User: The target is a bacterial thioredoxin-like fold domain-containing protein.

Target sequence: MSPDKRKVEVFTEGCPRCEETVSLVRSLACENCEVTVWDVKAGCETNECRDKADDYGITYYPSVAVNGKLLDCSLRGENPTADTLRAAGIGT

Starting binder sequence: SEDEREIRRFIRALERLLRIMELLKPDSPYARRLYKLARNLLNKLRAGEISVEKFRQKKENFIDAWRVFDEDAGGESEEGREMREIMREVA

Predicted structure:
Amino acid sequence: MSPDKRKVEVFTEGCPRCEETVSLVRSLACENCEVTVWDVKAGCETNECRDKADDYGITYYPSVAVNGKLLDCSLRGENPTADTLRAAGIGT
Amino acid sequence: SEDEREIRRFIRALERLLRIMELLKPDSPYARRLYKLARNLLNKLRAGEISVEKFRQKKENFIDAWRVFDEDAGGESEEGREMREIMREVA
Repeated sequence: MSPDKRKVEVFTEGCPRCEETVSLVRSLACENCEVTVWDVKAGCETNECRDKADDYGITYYPSVAVNGKLLDCSLRGENPTADTLRAAGIGT
Repeated sequence: SEDEREIRRFIRALERLLRIMELLKPDSPYARRLYKLARNLLNKLRAGEISVEKFRQKKENFIDAWRVFDEDAGGESEEGREMREIMREVA
């Protein structure tokens, strides 16, 4: 049995800094990463994007969660760097 | 079971935290998030809507949100000290 893929969730409002974070996550992601982008401004066909953001208590865009855990930078309202994303396991 | 006891303990902790936050009415993004997370998690636990695995994941996220709030708030009031004591019991 293969291990479960690493689940990476990126919350975005479509702003330029959000686009930078989405691009960075996608560039670092490997085949073992399953990346989902939740765009709360463009929306989903259902309220799913908003429901996911509410479930995490998102207070800053962009925010990143790995395997259901918000990154510390996201909790503090800061953008991730390549180093913080790698430390969270993205790309491994 | 131990999982059921852990969940009941966390339910009581959330209830105590919510009462304190409702009295203090702290006004910051961290406080608003913590309150929202506490209410959401308490509701789901009372309804039996989440698995033990999801409970542990949400508990970890809640504890992280708590630490950011506590660091920001400075925690010098008697109420802040009480919240830290509650979180020490369940963290």

Expert: All structures and effects here come from a prediction model, so real binding may differ.

User: What does R33M + N40R do to the starting binder?

Expert: This candidate ranks far worse, with no reliable placement on the target. In the starting design, the binder's Arg33, on helix 2, rests against target Gly57, Thr59 and Leu75 and hydrogen-bonds to the Leu75 backbone, while its Asn40 only grazes target Asp54. Methionine's side chain cannot donate that bond, a possible cause, though the two swaps are not separated.

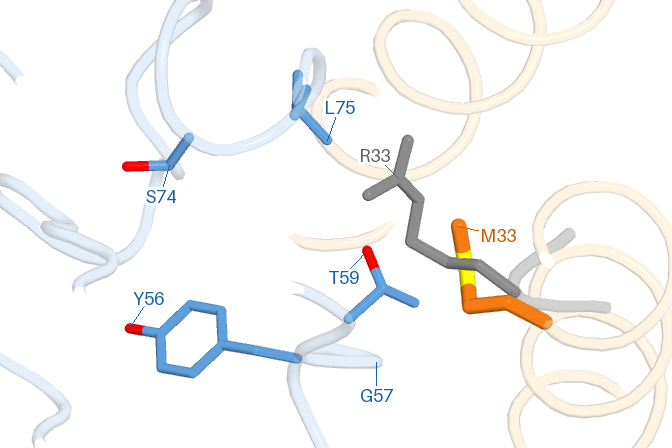
R33M overlaid on the earlier pose near target Gly57, Thr59 and Leu75, with the old side chain gray, the new one orange and target residues blue. Here and below, any dashes link polar atoms that lie close in one sampled model; the text goes by what most predictions agree on, which may be fewer bonds.

User: How about R33E + Q57K + E60R + D64I?

Expert: It is expected to reduce affinity sharply, and the model finds no dependable complex. Besides reversing the charge at binder position 33, it alters helix 3, where Gln57 touches target Gly68 and both Glu60 and Asp64 form salt bridges with target Lys69. Replacing those acids with arginine and isoleucine plausibly leaves that lysine without a partner.

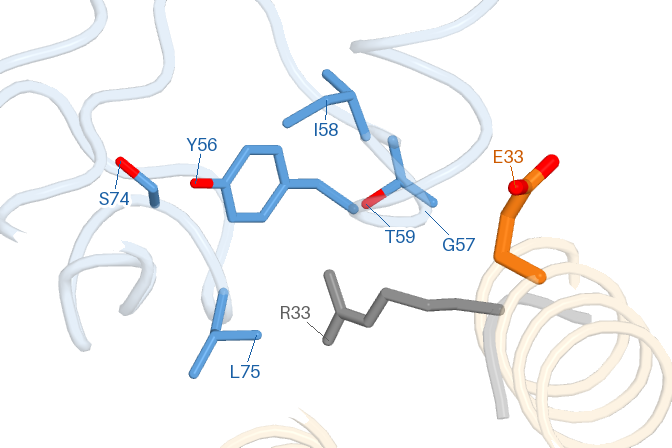
R33E overlaid on the earlier pose, beside target Gly57, Thr59 and Leu75.

User: And K36R + Q57E?

Expert: The pair ranks far worse, leaving the binding mode uncertain. In the incumbent, still the starting design, Lys36 forms a salt bridge with target Asp54 and Gln57 meets target Gly68. Arginine keeps the positive charge and glutamate keeps roughly glutamine's shape, so the contacts offer no clear explanation.

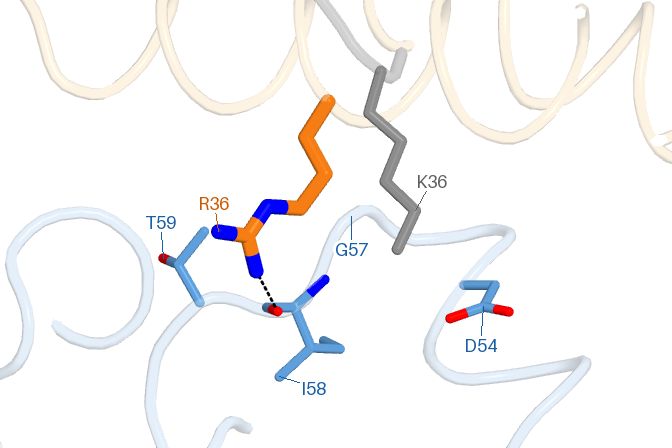
K36R with target Asp54, Gly57 and Thr59.

User: What happens with W66F + F69A?

Expert: The ranking is about unchanged, so the incumbent stays. Neither helix 3 position touches the target consistently, before or after. Elsewhere, binder Arg67 gains a salt bridge to target Asp72 but nears the like-charged target Arg76, and binder Lys36 and Gln57 lose some packing. These small shifts may cancel.

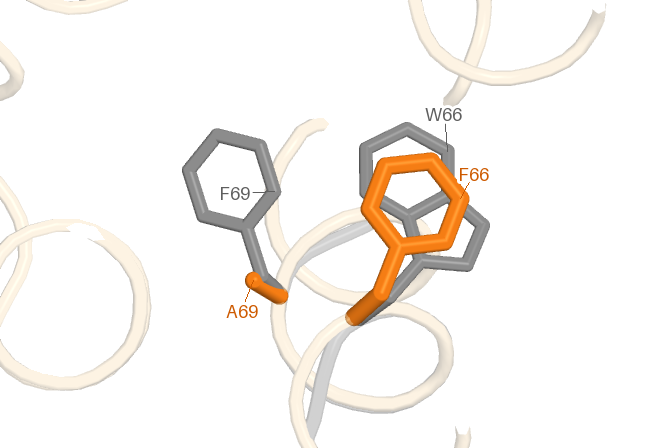
W66F + F69A, with no target residue close enough to draw.

User: What about R33I + K58R?

Expert: Predicted affinity falls steeply, and no convincing pose emerges. The binder's Lys58 pairs with target Asp55, which arginine could in principle also do. Isoleucine at 33 is the likelier culprit, since it has neither arginine's reach nor a side-chain donor for the target's Leu75 backbone.

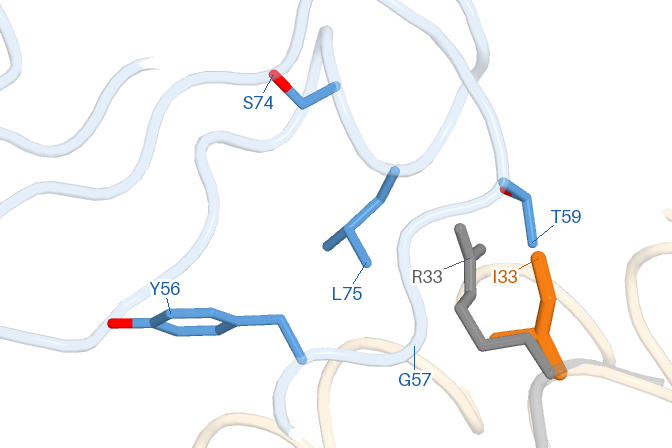
R33I overlaid on the earlier pose, near target Gly57, Thr59 and Leu75.

User: How does K44A + N61K fare?

Expert: It ranks far worse, without a trustworthy docked structure. Alanine removes the salt bridge from binder Lys44 to target Asp55. The binder's Asn61 hydrogen-bonds to the backbone of target Gly68 and Leu70, and lysine cannot reproduce a compact amide's geometry. Either loss could be responsible.

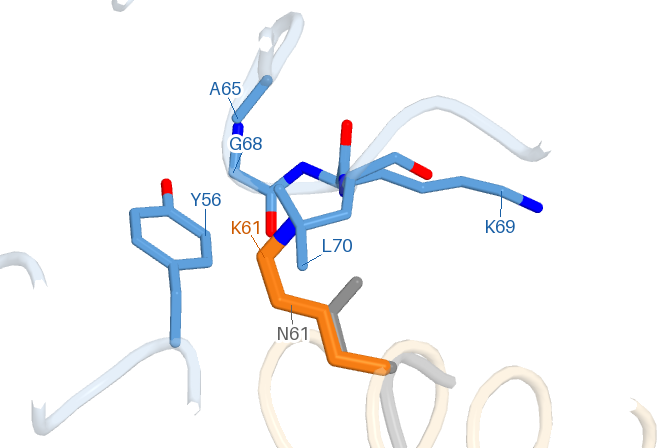
N61K overlaid on the earlier pose, beside target Gly68, Lys69 and Leu70.

User: What is predicted for R33Q + L37I + R56E + E60S?

Expert: A large reduction in affinity is expected, and the binder has no well-defined position. Glutamine shortens binder residue 33 and removes its charge. Isoleucine reshapes binder Leu37, which lies against target Tyr56 and Gly57, and serine gives up Glu60's salt bridge to target Lys69. Binder Arg56 has no regular target partner, so the other swaps seem more relevant.

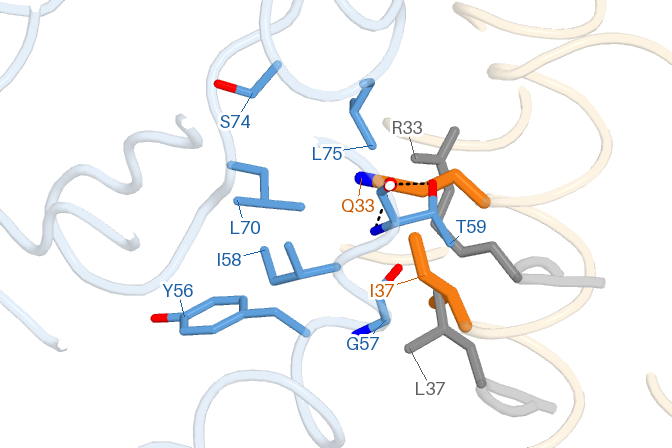
R33Q + L37I with target Tyr56, Gly57, Thr59 and Leu75.

User: And Y30E + R33Q + N61W + E71N?

Expert: This candidate also ranks far worse, and its placement is unresolved. In the incumbent, Tyr30 leans on target Arg76 while Glu71 pairs with its charge. Both are replaced, along with binder Arg33 and Asn61, which hydrogen-bond to the target's backbone. Too much changes to blame one swap.

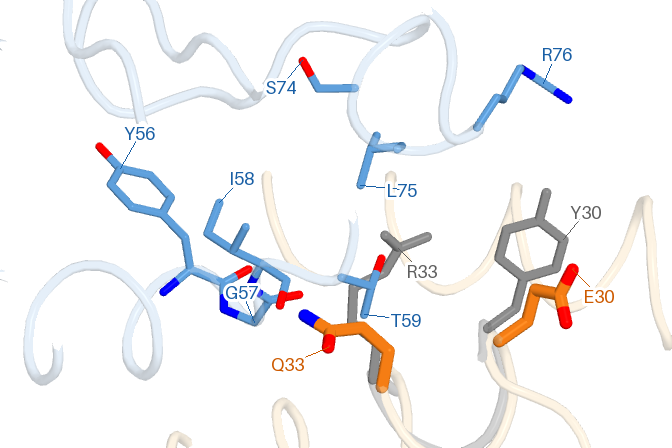
R33Q + Y30E overlaid on the earlier pose, near target Thr59, Leu75 and Arg76.

User: What does D64E + E71A do?

Expert: It is expected to reduce affinity greatly, with no credible complex predicted. Glutamate keeps the charge that binder Asp64 offers target Lys69, but adds length. Alanine at 71 removes the acid facing target Arg76. That looks like the harsher change, although the spacing at 64 could matter too.

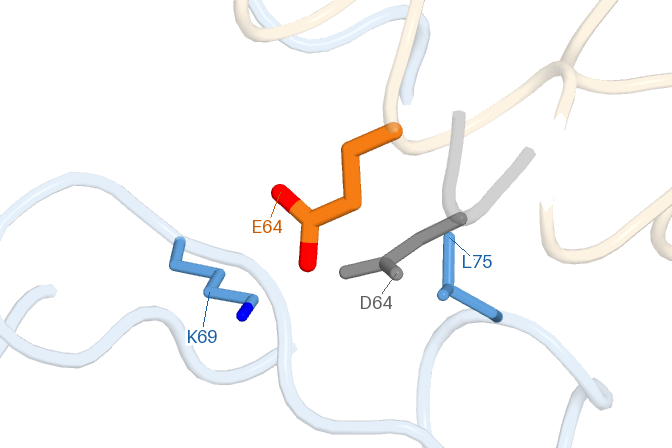
D64E with target Lys69 and Leu75.

User: How about R33N + K58M?

Expert: Far worse in the ranking, again with no settled pose. Methionine gives up binder Lys58's salt bridge to target Asp55, and asparagine is probably too short to cover the target's Gly57, Thr59 and Leu75 as Arg33 does. Every replacement of Arg33 so far has fared badly, though always alongside other swaps.

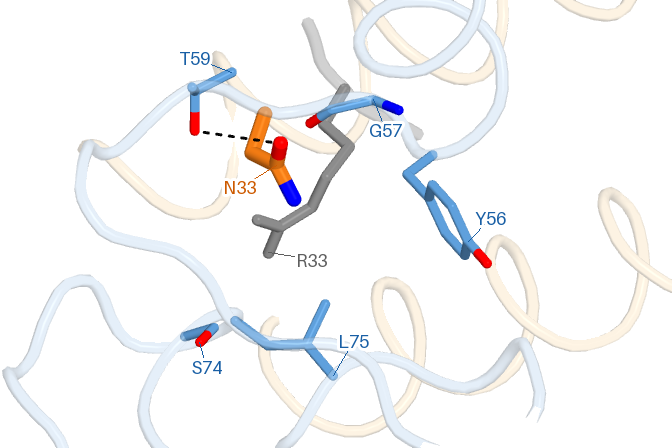
R33N beside target Gly57, Thr59 and Leu75.

User: What about L37V + K44L + A65F + E71K?

Expert: These swaps are expected to reduce affinity heavily, and the model cannot place the binder with assurance. Valine offers target Tyr56 and Gly57 less surface, and leucine cannot pair with target Asp55. Phenylalanine adds bulk where binder Ala65 just brushes target Leu75, while lysine puts a like charge opposite target Arg76. Any of these might contribute.

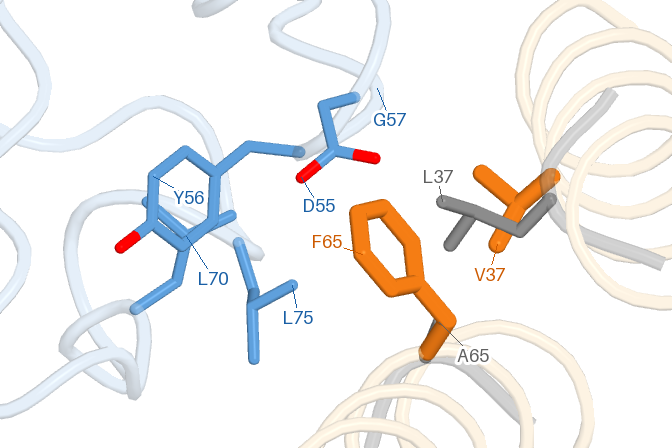
L37V + A65F overlaid on the earlier pose, near target Tyr56, Gly57 and Leu75.

User: How does E2L + K58M come out?

Expert: It ranks far better and becomes the incumbent. Binder position 2, on helix 1, makes no lasting target contact in either form. Met58 packs against target Asp55 in place of lysine's salt bridge, while binder Asn40 gains a hydrogen bond and binder Lys54 a salt bridge to that aspartate. Asp55 may be better served by this arrangement, though E2L could contribute indirectly. The result also points toward R33N as the problem in the earlier K58M candidate.

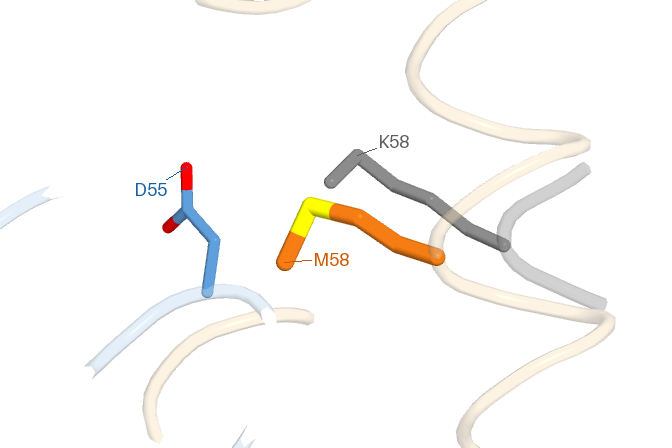
K58M beside target Asp55.

User: What does I7V + N40R do on that background?

Expert: It ranks about level with the incumbent, and neither swap is kept. Binder position 7 stays off the interface. Arg40 trades asparagine's hydrogen bond to target Asp55 for salt bridges with target Asp51, Asp54 and Asp55, plus a hydrogen bond to the Asp51 backbone. Binder Arg33 gains bonds to the target backbone at Gly57 and Ser74 but loses its packing against Thr59. Arginine suits the acidic patch chemically, yet the added contacts bring no clear gain here.

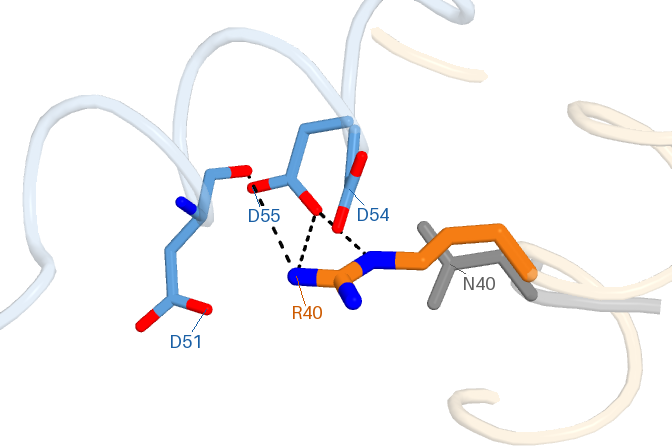
N40R with target Asp51, Asp54 and Asp55.

User: And L23R + L37F + N40R + Q57M?

Expert: This combination is expected to enhance affinity, and all of it carries forward as the new incumbent. The binder's Phe37 covers target Asp55 as well as Tyr56 and Gly57, and its Met57 reaches target Tyr56 while keeping Gly68. Arg40 again engages the aspartates, and Arg23 has no stable target contact. Since N40R brought no gain with I7V, fuller packing around target Tyr56 is a plausible cause, but no swap is isolated.

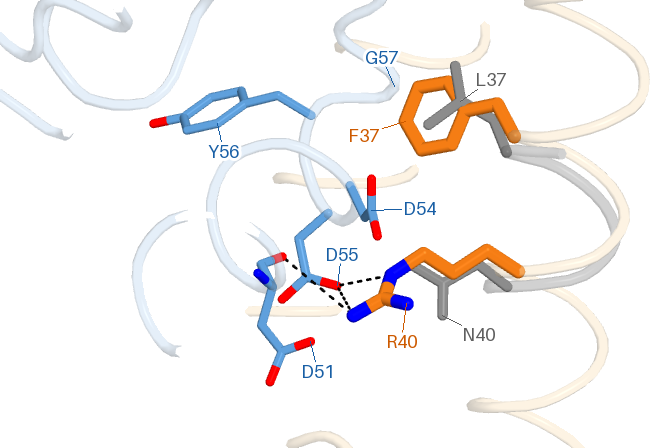
L37F + N40R with target Asp51, Asp54, Asp55, Tyr56 and Gly57.

User: What happens with E60A + E71N?

Expert: The candidate ranks far worse than the incumbent. The binder loses its salt bridges from Glu60 to target Lys69 and from Glu71 to target Arg76, and neither replacement keeps a regular contact. Its Arg33 also lets go of target Gly57 and Leu75. New packing by binder Tyr30 and Met57 apparently cannot compensate, suggesting that the acids help seat the wider interface.

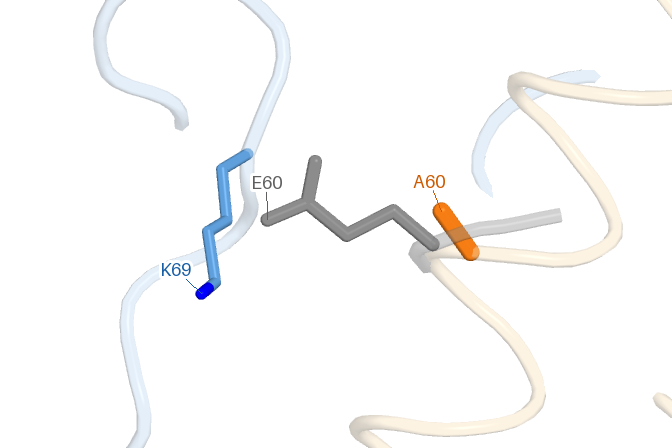
E60A near target Lys69.

User: What about E60R + V68F?

Expert: Expected affinity drops a long way. Binder Arg60 hydrogen-bonds to the backbone of target Asn67 and still touches Lys69, but the salt bridge is gone. Phe68 spreads over target Asp72, Leu75 and Arg76, where valine meets only Arg76, and binder Glu71 loses its bridge to that arginine. The extra contact area probably does not repay the lost charge pairs.

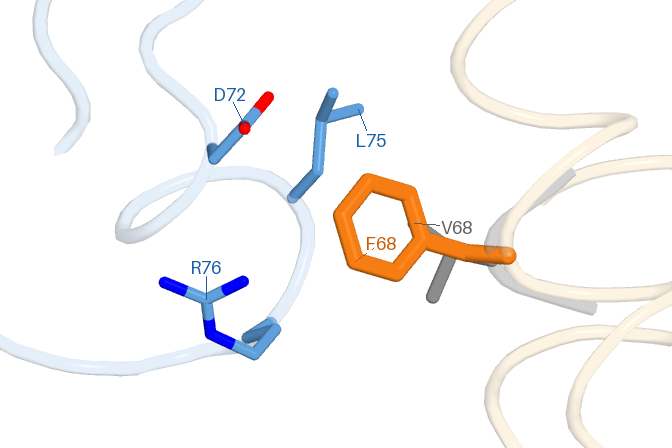
V68F with target Asp72, Leu75 and Arg76.

User: How does F37S + V68Y fare?

Expert: It ranks far worse, and the binder shifts on the target. Its Ser37 retains only target Gly57, losing Asp55 and Tyr56. Tyr68 hydrogen-bonds to target Asp72 and lies against Leu75 and Arg76, but binder Arg33 loses its hold on target Gly57 and Leu75. Removing bulk at 37 while adding it at 68 may unseat the binder.

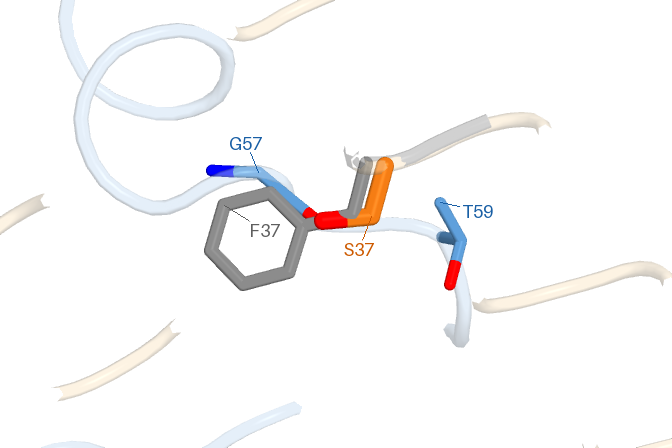
F37S near target Gly57 and Thr59, with the old binder overlaid on the new pose.

User: And K54H + M58H + N61W + D64I?

Expert: A severe reduction in affinity is predicted, with no reliable pose. Histidines replace binder Lys54 and Met58, which both contact target Asp55. Tryptophan is probably too large for binder Asn61's place by target Tyr56, Gly68 and Leu70, and isoleucine removes Asp64's salt bridge to target Lys69. Their separate effects are unknown.

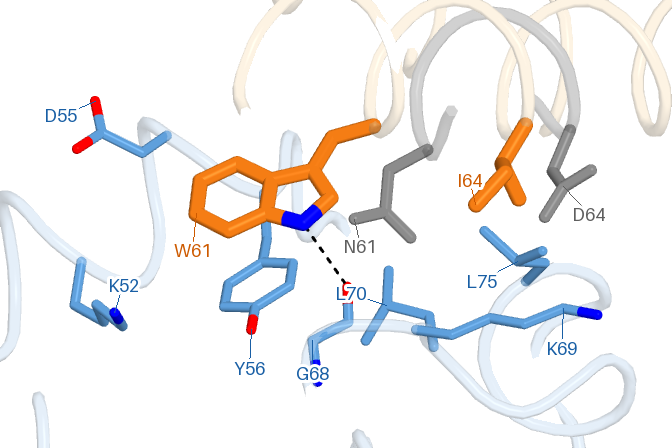
N61W + D64I with target Tyr56, Gly68, Lys69, Leu70 and Leu75.

User: Which design is best overall?

Expert: The incumbent carrying E2L + L23R + L37F + N40R + Q57M + K58M. It ranks far better than the start, and its interface is predicted with confidence.

Final sequence: SLDEREIRRFIRALERLLRIMERLKPDSPYARRLYKFARRLLNKLRAGEISVEKFRMMKENFIDAWRVFDEDAGGESEEGREMREIMREVA

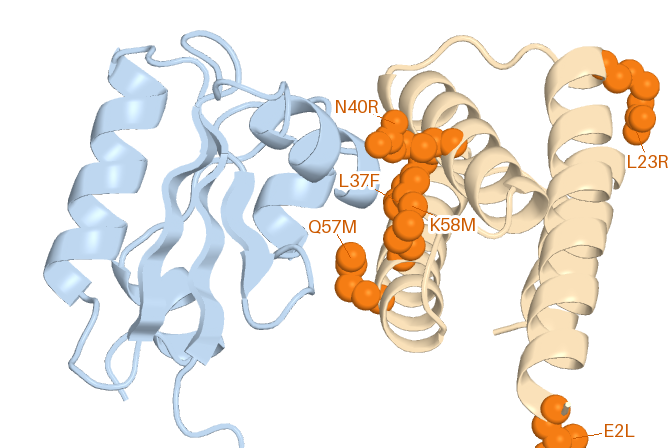
The whole final complex, with the target pale blue, the binder pale orange and side chains that differ from the start as orange spheres.

User: What does this target want from a binder?

Expert: The predictions favor a face of helices 2 and 3 with opposite charges around a closely packed middle. The target's Asp51, Asp54 and Asp55 are met by positive side chains, here binder Arg40, Lys44 and Lys54, with methionine at 58 packing alongside. The target's Lys69 calls for acids at binder positions 60 and 64, and its Arg76 for an acid at 71, with Tyr30 and Val68 against it.

Between these patches, the favored choices are large hydrophobic side chains, binder Phe37 and Met57, around target Tyr56. Binder Arg33 and Asn61 supply hydrogen bonds to the target's backbone, at Leu75 and at Gly68 and Leu70 respectively.

The predictions argue against replacing Arg33 or Asn61, removing or reversing the helix 3 acids, shrinking position 37 or putting an aromatic ring at 68. Because the swaps come in groups, these preferences are inferred from patterns across candidates.